# Designing a minibinder for a Saccharothrix immunity protein

Our target is immunity protein 35 of a polymorphic toxin system, from Saccharothrix.

Target sequence: MTATLADEVPEPGGSTSFAEAEFEALIQGILKEDPPRLFAIVEEYGEREDAHVGAWGLAFSDHAEVITTEGTLRVGTQSADSALRFFKAPNITPRVVWADGLDDTWSGVTR

Starting binder: DRRLRVYLRINPGKTFEEFEEEFYKEVEKYDDDDDEFKEVVAEMFPIVVKIFEKFKASGSDDPVRIYFDFRV

A model of the two together, with the target as the first chain:
Amino acid sequence: MTATLADEVPEPGGSTSFAEAEFEALIQGILKEDPPRLFAIVEEYGEREDAHVGAWGLAFSDHAEVITTEGTLRVGTQSADSALRFFKAPNITPRVVWADGLDDTWSGVTR
Amino acid sequence: DRRLRVYLRINPGKTFEEFEEEFYKEVEKYDDDDDEFKEVVAEMFPIVVKIFEKFKASGSDDPVRIYFDFRV
Repeated sequence: MTATLADEVPEPGGSTSFAEAEFEALIQGILKEDPPRLFAIVEEYGEREDAHVGAWGLAFSDHAEVITTEGTLRVGTQSADSALRFFKAPNITPRVVWADGLDDTWSGVTR
Repeated sequence: DRRLRVYLRINPGKTFEEFEEEFYKEVEKYDDDDDEFKEVVAEMFPIVVKIFEKFKASGSDDPVRIYFDFRV
């Protein structure tokens, strides 16, 4: 009879390192704990007349970082929505559009 | 490939005079006064002013960190 699960001698662990597969799994687990969300600031011209992406950003749990498409300006705020105020202009209404999982379905509603 | 990089922060209660002083302190770190550099500073400053104006006009107390990175 093969050994039971009870009273099994623990496998010797490595010293302070991981096996390659175990380390890759650790990395994947770290990435899933609290990943930021990718978003765009989309500038609507007029009333649904045209739209352009003005900036891209990452929303972390307690702050957001937004970079204009030209790369000359980065704005750090408490949230993606808080950054909108800096993109308001005459005839331009900015909005946050979440871009994580871009496919045939958009979840463009902010918050 | 020279860059003018300016880091600024706006908290509630900051005056425009304080913000402007911080901007020029950042610019002065470059110890650079050629015409091309001066033109980039002159291009950046109105944008800096607009950011401060939009902060004040928003009525929000959420602080903002601002990073400019312009090619000289």

Every structure and binding outcome here comes from a model, and none has been measured.

## The paired strands and the neighboring helix

We begin with F68V+D69H. In the binder's second strand, Phe68 rests on the target's Leu73, and Asp69 pairs backbones with its Thr72. Were the binder to take on these swaps, the predicted result would be improved binding, so this becomes the running best. Val68 only grazes the target, while His69 keeps the pairing, leans on Thr72 and hydrogen-bonds to the target's Gly71 backbone. Either swap could be responsible.

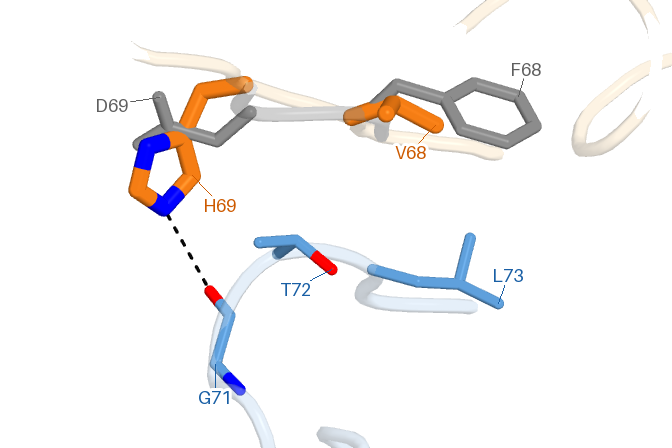
F68V+D69H beside target Gly71, Thr72 and Leu73, with old side chains gray, new ones orange and target residues blue. The close-ups each come from a single predicted structure, whose polar contacts are dashed; the text follows the consensus of the predictions, so the two can differ.

Next is K54R+F55L+I66V+Y67I. The binder's helical Lys54 and Phe55 cover target Phe86, Ile66 skims target Leu73, and Tyr67 pairs with target Arg74. As for this set, the binder ends up binding far worse in the model. No reliable pose emerges, so the cause stays open.

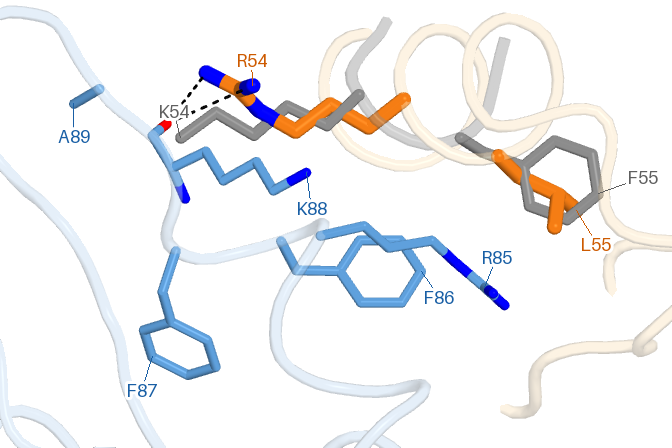
K54R and F55L near target Arg85, Phe86 and Lys88.

Now K54D+D62E+V64A+F70D. These binder positions touch, respectively, the target's Phe86 and Lys88, its Gln78, Ser82 and Arg85, its Val75 and Phe86, and its Thr72. Bottom line: poorer predicted binding. Glu62 gains a salt bridge to Arg85, but the Lys88 hydrogen bond and the packing on Val75 from position 64 and Thr72 from position 70 fade, perhaps outweighing it.

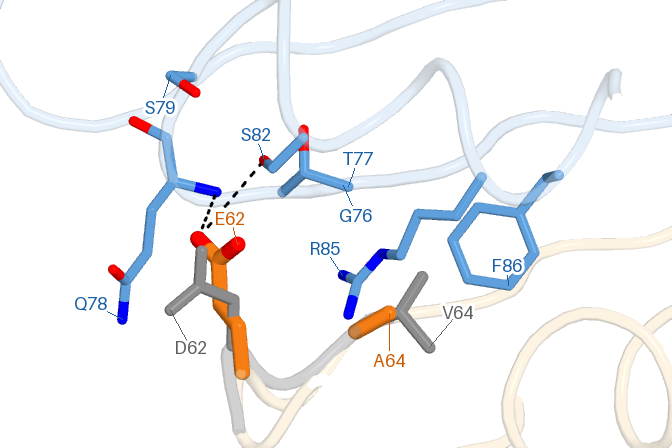
D62E and V64A near target Gln78, Ser82, Arg85 and Phe86.

Take I51S+S58Q+Y67R, whose original residues lie against the target's Phe86, Arg85 and Arg74, respectively. Probably, by the model's prediction, this leaves the binder holding the target far less tightly, and it cannot be placed with confidence. Lost hydrophobic cover and an arginine facing an arginine are plausible causes.

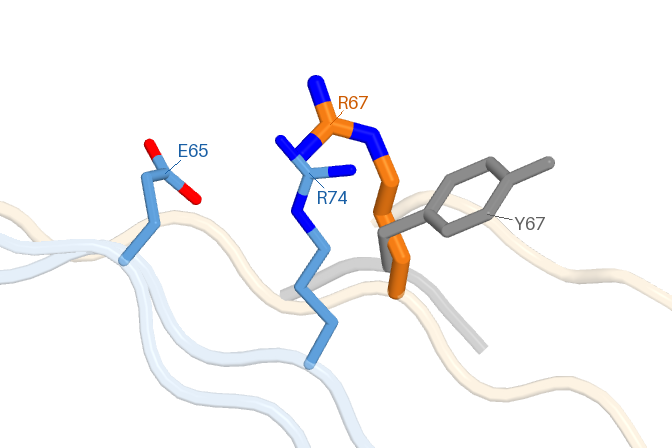
Y67R near target Glu65 and Arg74.

In K54L+V64T+Y67Q, the binder's Lys54 and Val64 start on target Phe86, and Tyr67 on target Arg74. In simulations of the complex, this variant is predicted to bind much less favorably than the running best. Thr64 hydrogen-bonds to the target's Arg85, but the lost Lys88 bond and lost packing on its Val75 and Arg74 may matter more.

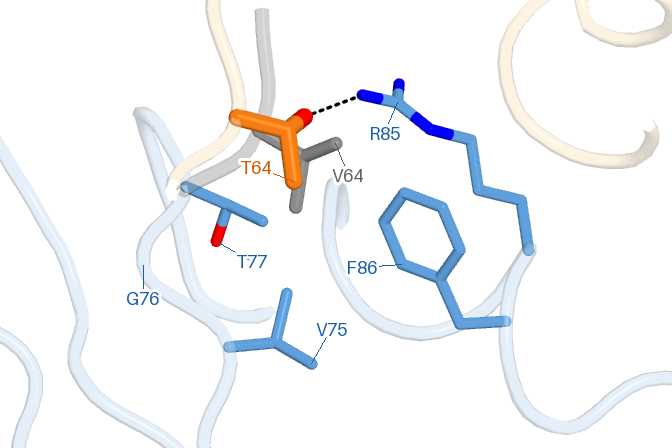
V64T near target Val75, Arg85 and Phe86.

## The loop and the start of the strand

Consider D62M+R65M. The binder's Asp62 hydrogen-bonds to target Ser82 and Arg85, and its Arg65 forms a salt bridge with the target's Glu65. Were it to take both methionines, we would expect a large loss of binding. Those polar links all vanish, a likely explanation, although the backbone pairing with target Gly76 survives.

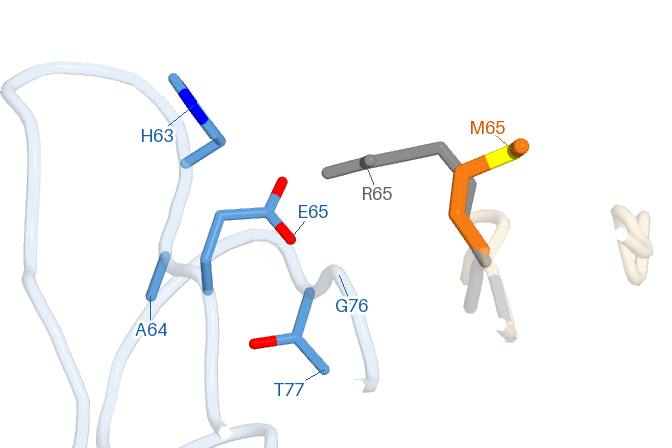
R65M near target Glu65 and Gly76.

Then comes P63S+V64Y, where the binder's Pro63 touches target Gln78, and Val64 target Val75 and Phe86. As for this pair, modelled binding ends up far worse. Tyr64 reaches the target's Thr77 and Arg85, but the binder's Phe55 leaves Phe86 and Asp62 loses its hydrogen bonds. The large ring may be crowding its neighbors.

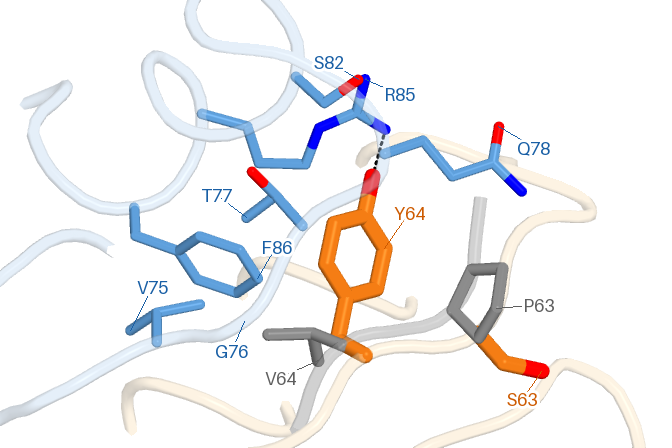
P63S+V64Y near target Thr77, Gln78, Arg85 and Phe86.

With S58D+P63Y+I66D, we replace residues resting on the target's Arg85 and Gln78 and one brushing its Leu73. Bottom line: much poorer predicted binding, with no dependable pose. Putting a charge at a hydrophobic strand position is one suspect.

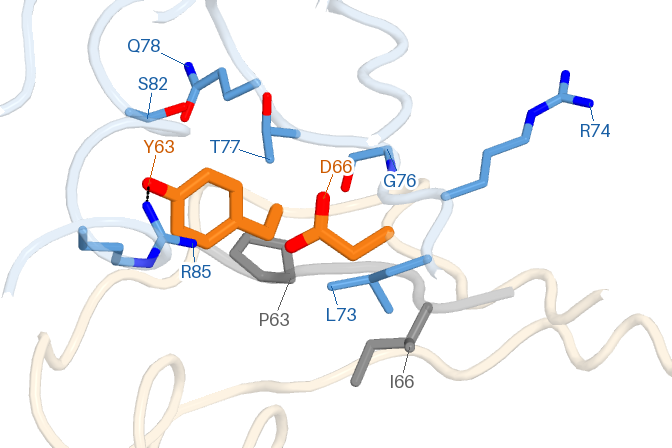
P63Y and I66D near target Leu73, Arg74 and Gln78.

I66W+V68N changes two binder residues that only just reach the target's Leu73. Probably, going by the prediction, the binder is left binding far less tightly, and again the model settles on no pose. Such light contacts explain little, though these side chains may support the binder's own fold.

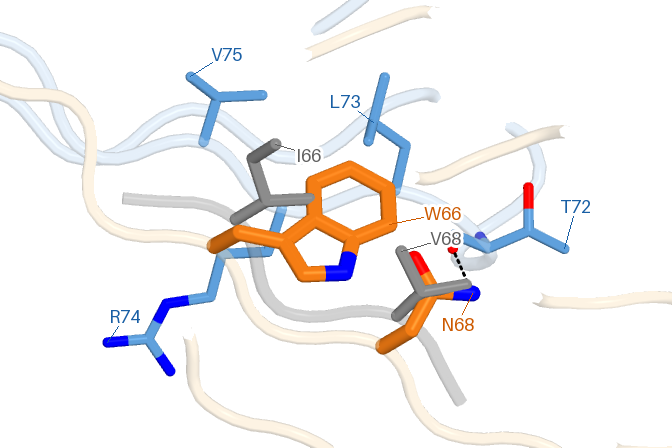
I66W+V68N near target Thr72, Leu73 and Arg74.

The next step is D32E+S60D+D62S. The binder's Asp32 has no lasting target contact, while Ser60 and Asp62 both hydrogen-bond to target Arg85. In simulations, this variant is predicted to bind more favorably, and it becomes the running best. Asp60 forms a salt bridge with Arg85, Ser62 hydrogen-bonds to it, and Glu32 stays out of contact. The loop's negative charge seems better placed at 60, though no swap is tested alone.

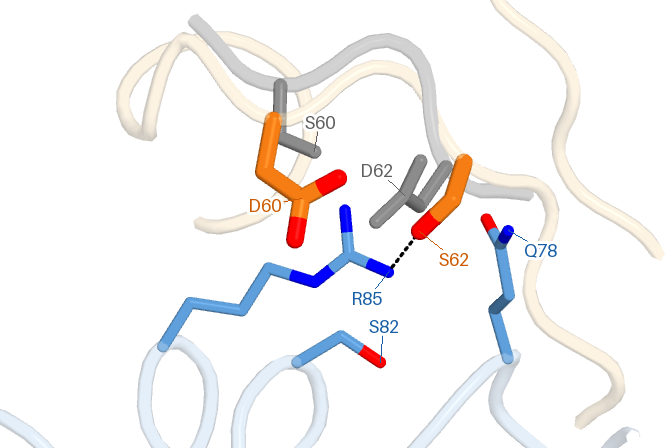
S60D and D62S near target Gln78, Ser82 and Arg85.

Now R65P+F70Y. The binder's Arg65 bridges to target Glu65, and Phe70 lies on target Thr72. Were the binder to adopt these, the computed result would be a steep loss of binding. The salt bridge goes, Tyr70 hardly meets Thr72, and the binder's Phe55 leaves target Arg85 and Phe86. Proline, which lacks a backbone NH, may also strain the strand.

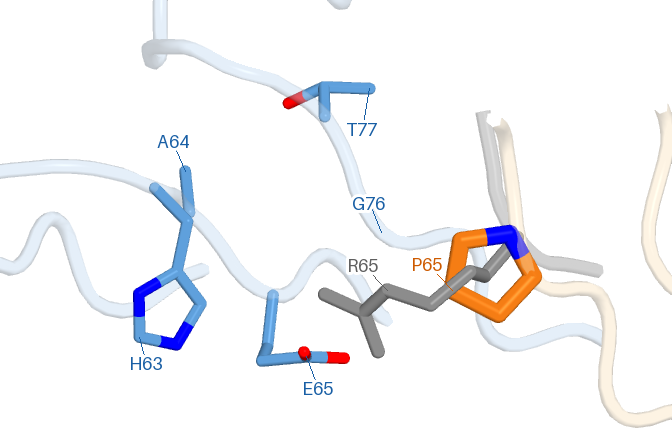
R65P near target Glu65 and Gly76.

In P63H+R65K, the binder's Pro63 by now only grazes target Gln78 and its neighbors, and Arg65 holds the bridge to target Glu65. As for these swaps, predicted binding ends up far worse. Lys65 keeps the bridge, yet the binder's Asp60 and Ser62 lose their backbone bonds to target Arg85. Losing proline's rigidity may unsettle the loop.

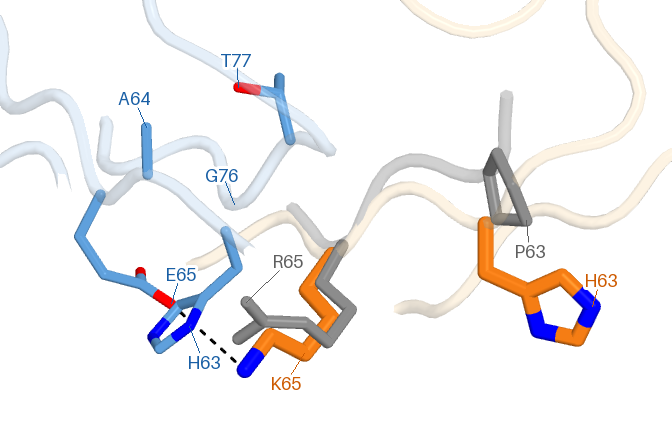
P63H+R65K near target Glu65, Gly76 and Thr77.

## Around the target's Phe86

We turn to V64S+H69R, with the binder's Val64 on target Val75 and Phe86, and His69 paired with target Thr72. Bottom line: much poorer binding in the model. New hydrogen bonds form, from Ser64 to the target's Arg85 and from Arg69 to its Gly71 backbone, so the contacts hardly explain this. A hydroxyl may be unwelcome beside Phe86.

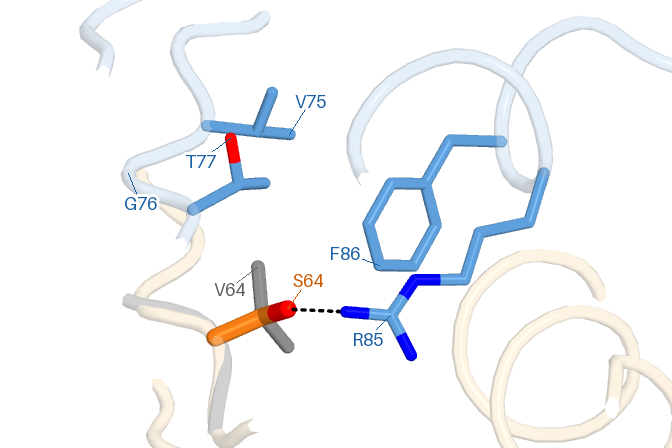
V64S near target Val75, Arg85 and Phe86.

Next, I51L+V64A+Y67E+H69D. The binder's Ile51 touches target Leu73 and Phe86, Val64 touches Val75 and Phe86, and Tyr67 and His69 pair with target Arg74 and Thr72. Probably, as modelled, these leave the binder binding more tightly, and we have a new running best. The pairing holds, the binder's Ile66 settles onto Phe86, and its Lys54 bonds to that residue's backbone. Glu67 may complement Arg74's charge, though no salt bridge appears. Alanine at 64 also featured in an earlier losing set, so context matters.

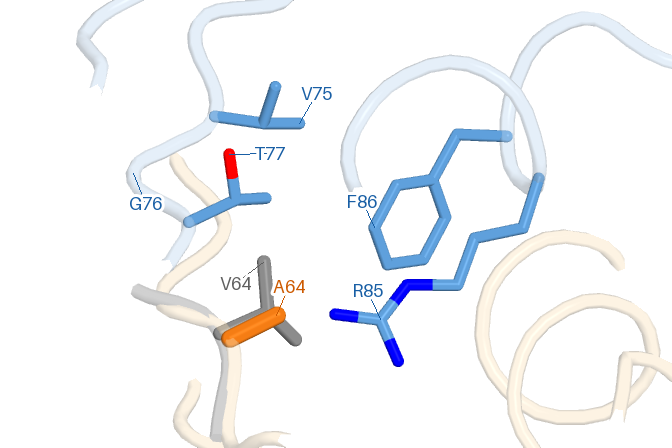
V64A near target Val75, Arg85 and Phe86.

Now S62W+A64Q. The binder's Ser62 hydrogen-bonds to target Ser82 and Arg85, and Ala64 touches target Phe86. In simulations, this variant is predicted to bind far less favorably than the running best. Trp62 makes neither bond, and although Gln64 reaches target Thr77, the binder's Phe55 loses Arg85 and Phe86. Both newcomers may be too bulky.

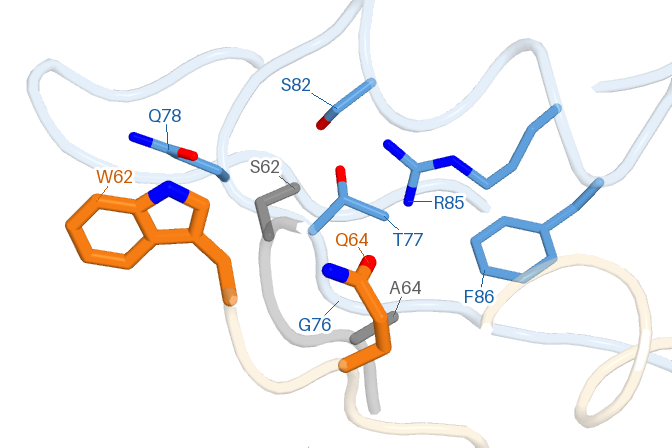
S62W+A64Q near target Thr77, Ser82, Arg85 and Phe86.

For R5N+A64F, the binder's Arg5 has no regular target contact, and Ala64 sits on target Phe86. Were the binder to take these on, the predicted result would be a loss of binding. Phe64 touches Phe86, but the binder's Phe55 and Ile66 no longer do, suggesting that the ring displaces them.

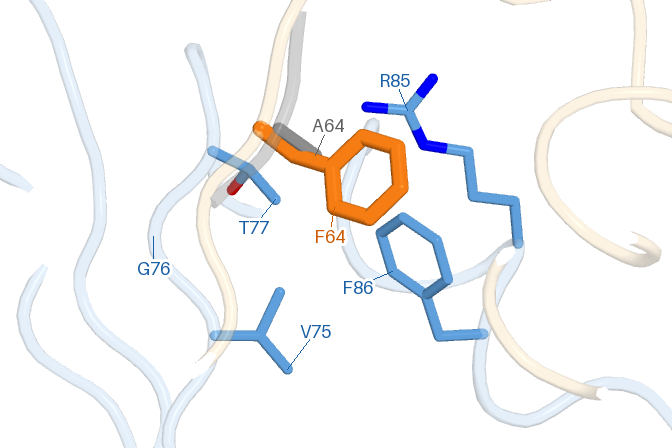
A64F near target Val75, Arg85 and Phe86.

L51M+A64S alters two binder residues on target Phe86, with Leu51 also on target Leu73. As for this pair, modelled binding ends up worse. Those contacts persist and Ser64 hydrogen-bonds to target Arg85, but the binder's Glu67 stops packing on target Arg74, and its Arg65 draws near that like charge. This shift may be the cost.

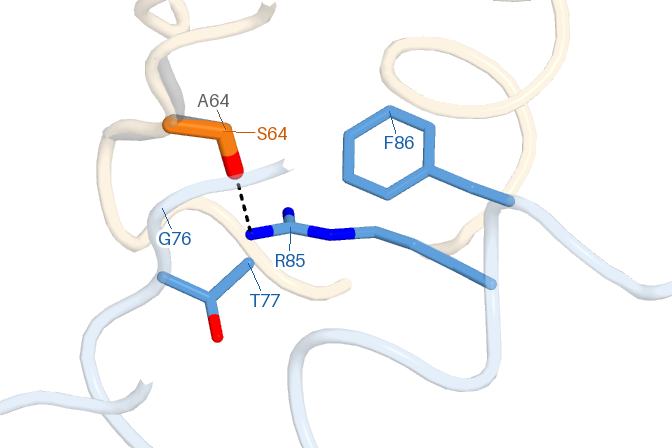
A64S near target Arg85 and Phe86.

Take L51F+S58E+R65E+E67F. The original residues meet, respectively, the target's Leu73 and Phe86, its Arg85, its Glu65 and its Arg74. Bottom line: far poorer predicted binding. Glu58 gains a salt bridge to target Lys88, but Phe51 misses Leu73, and the binder's new Glu65 faces the target's Glu65. Trading attraction for repulsion there is a likely contributor.

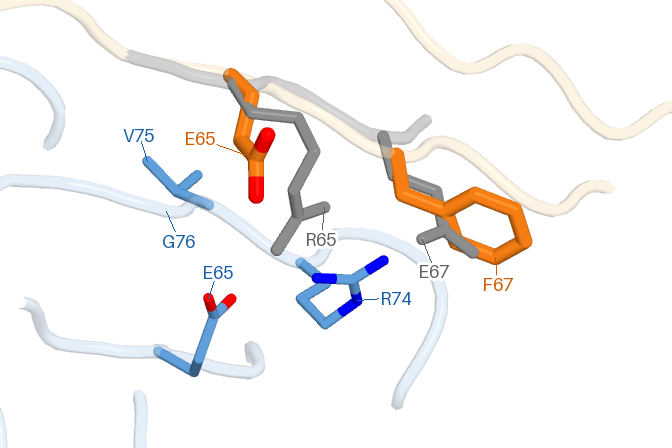
R65E and E67F near target Glu65 and Arg74.

## What this target wants

The best design overall carries D32E+I51L+S60D+D62S+V64A+Y67E+F68V, with position 69 back to aspartate. It is predicted to bind far better than the start, with a confidently modelled interface.

Final binder: DRRLRVYLRINPGKTFEEFEEEFYKEVEKYDEDDDEFKEVVAEMFPIVVKLFEKFKASGDDSPARIEVDFRV

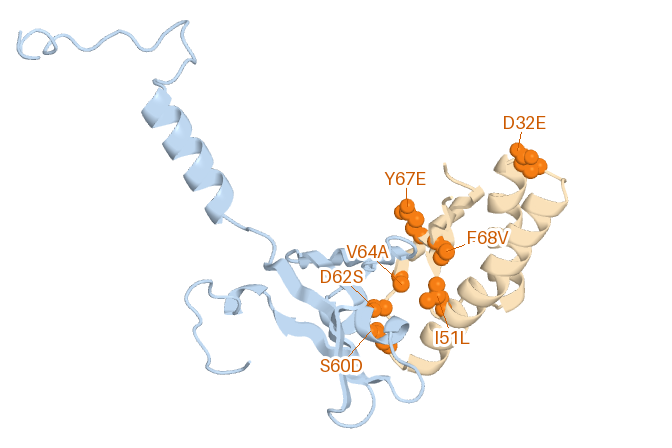
The final complex, with the target pale blue, the binder pale orange and side chains that differ from the start as orange spheres.

Since the swaps come in groups, each position's lesson is an inference. The predictions favor a binder strand whose positions 65, 67 and 69 pair backbones with the target's Gly76, Arg74 and Thr72. Arginine suits 65, opposite the target's Glu65, and glutamate fits at 67.

They favor enclosing the target's Phe86 with the binder's Leu51, Lys54, Phe55, Ile66 and a small, nonpolar residue at 64, with Lys54 also bonding to the target's backbone. Around the target's Arg85, they favor the binder's Ser58, an aspartate at 60 and a small hydrogen-bonding serine at 62, next to a retained Pro63.

They disfavor bulky hydrophobic residues at 62, large or polar ones at 64, and replacing Arg65, especially with an acid. An extra hydrogen bond or salt bridge is no guarantee of better predicted binding when the surrounding contacts give way.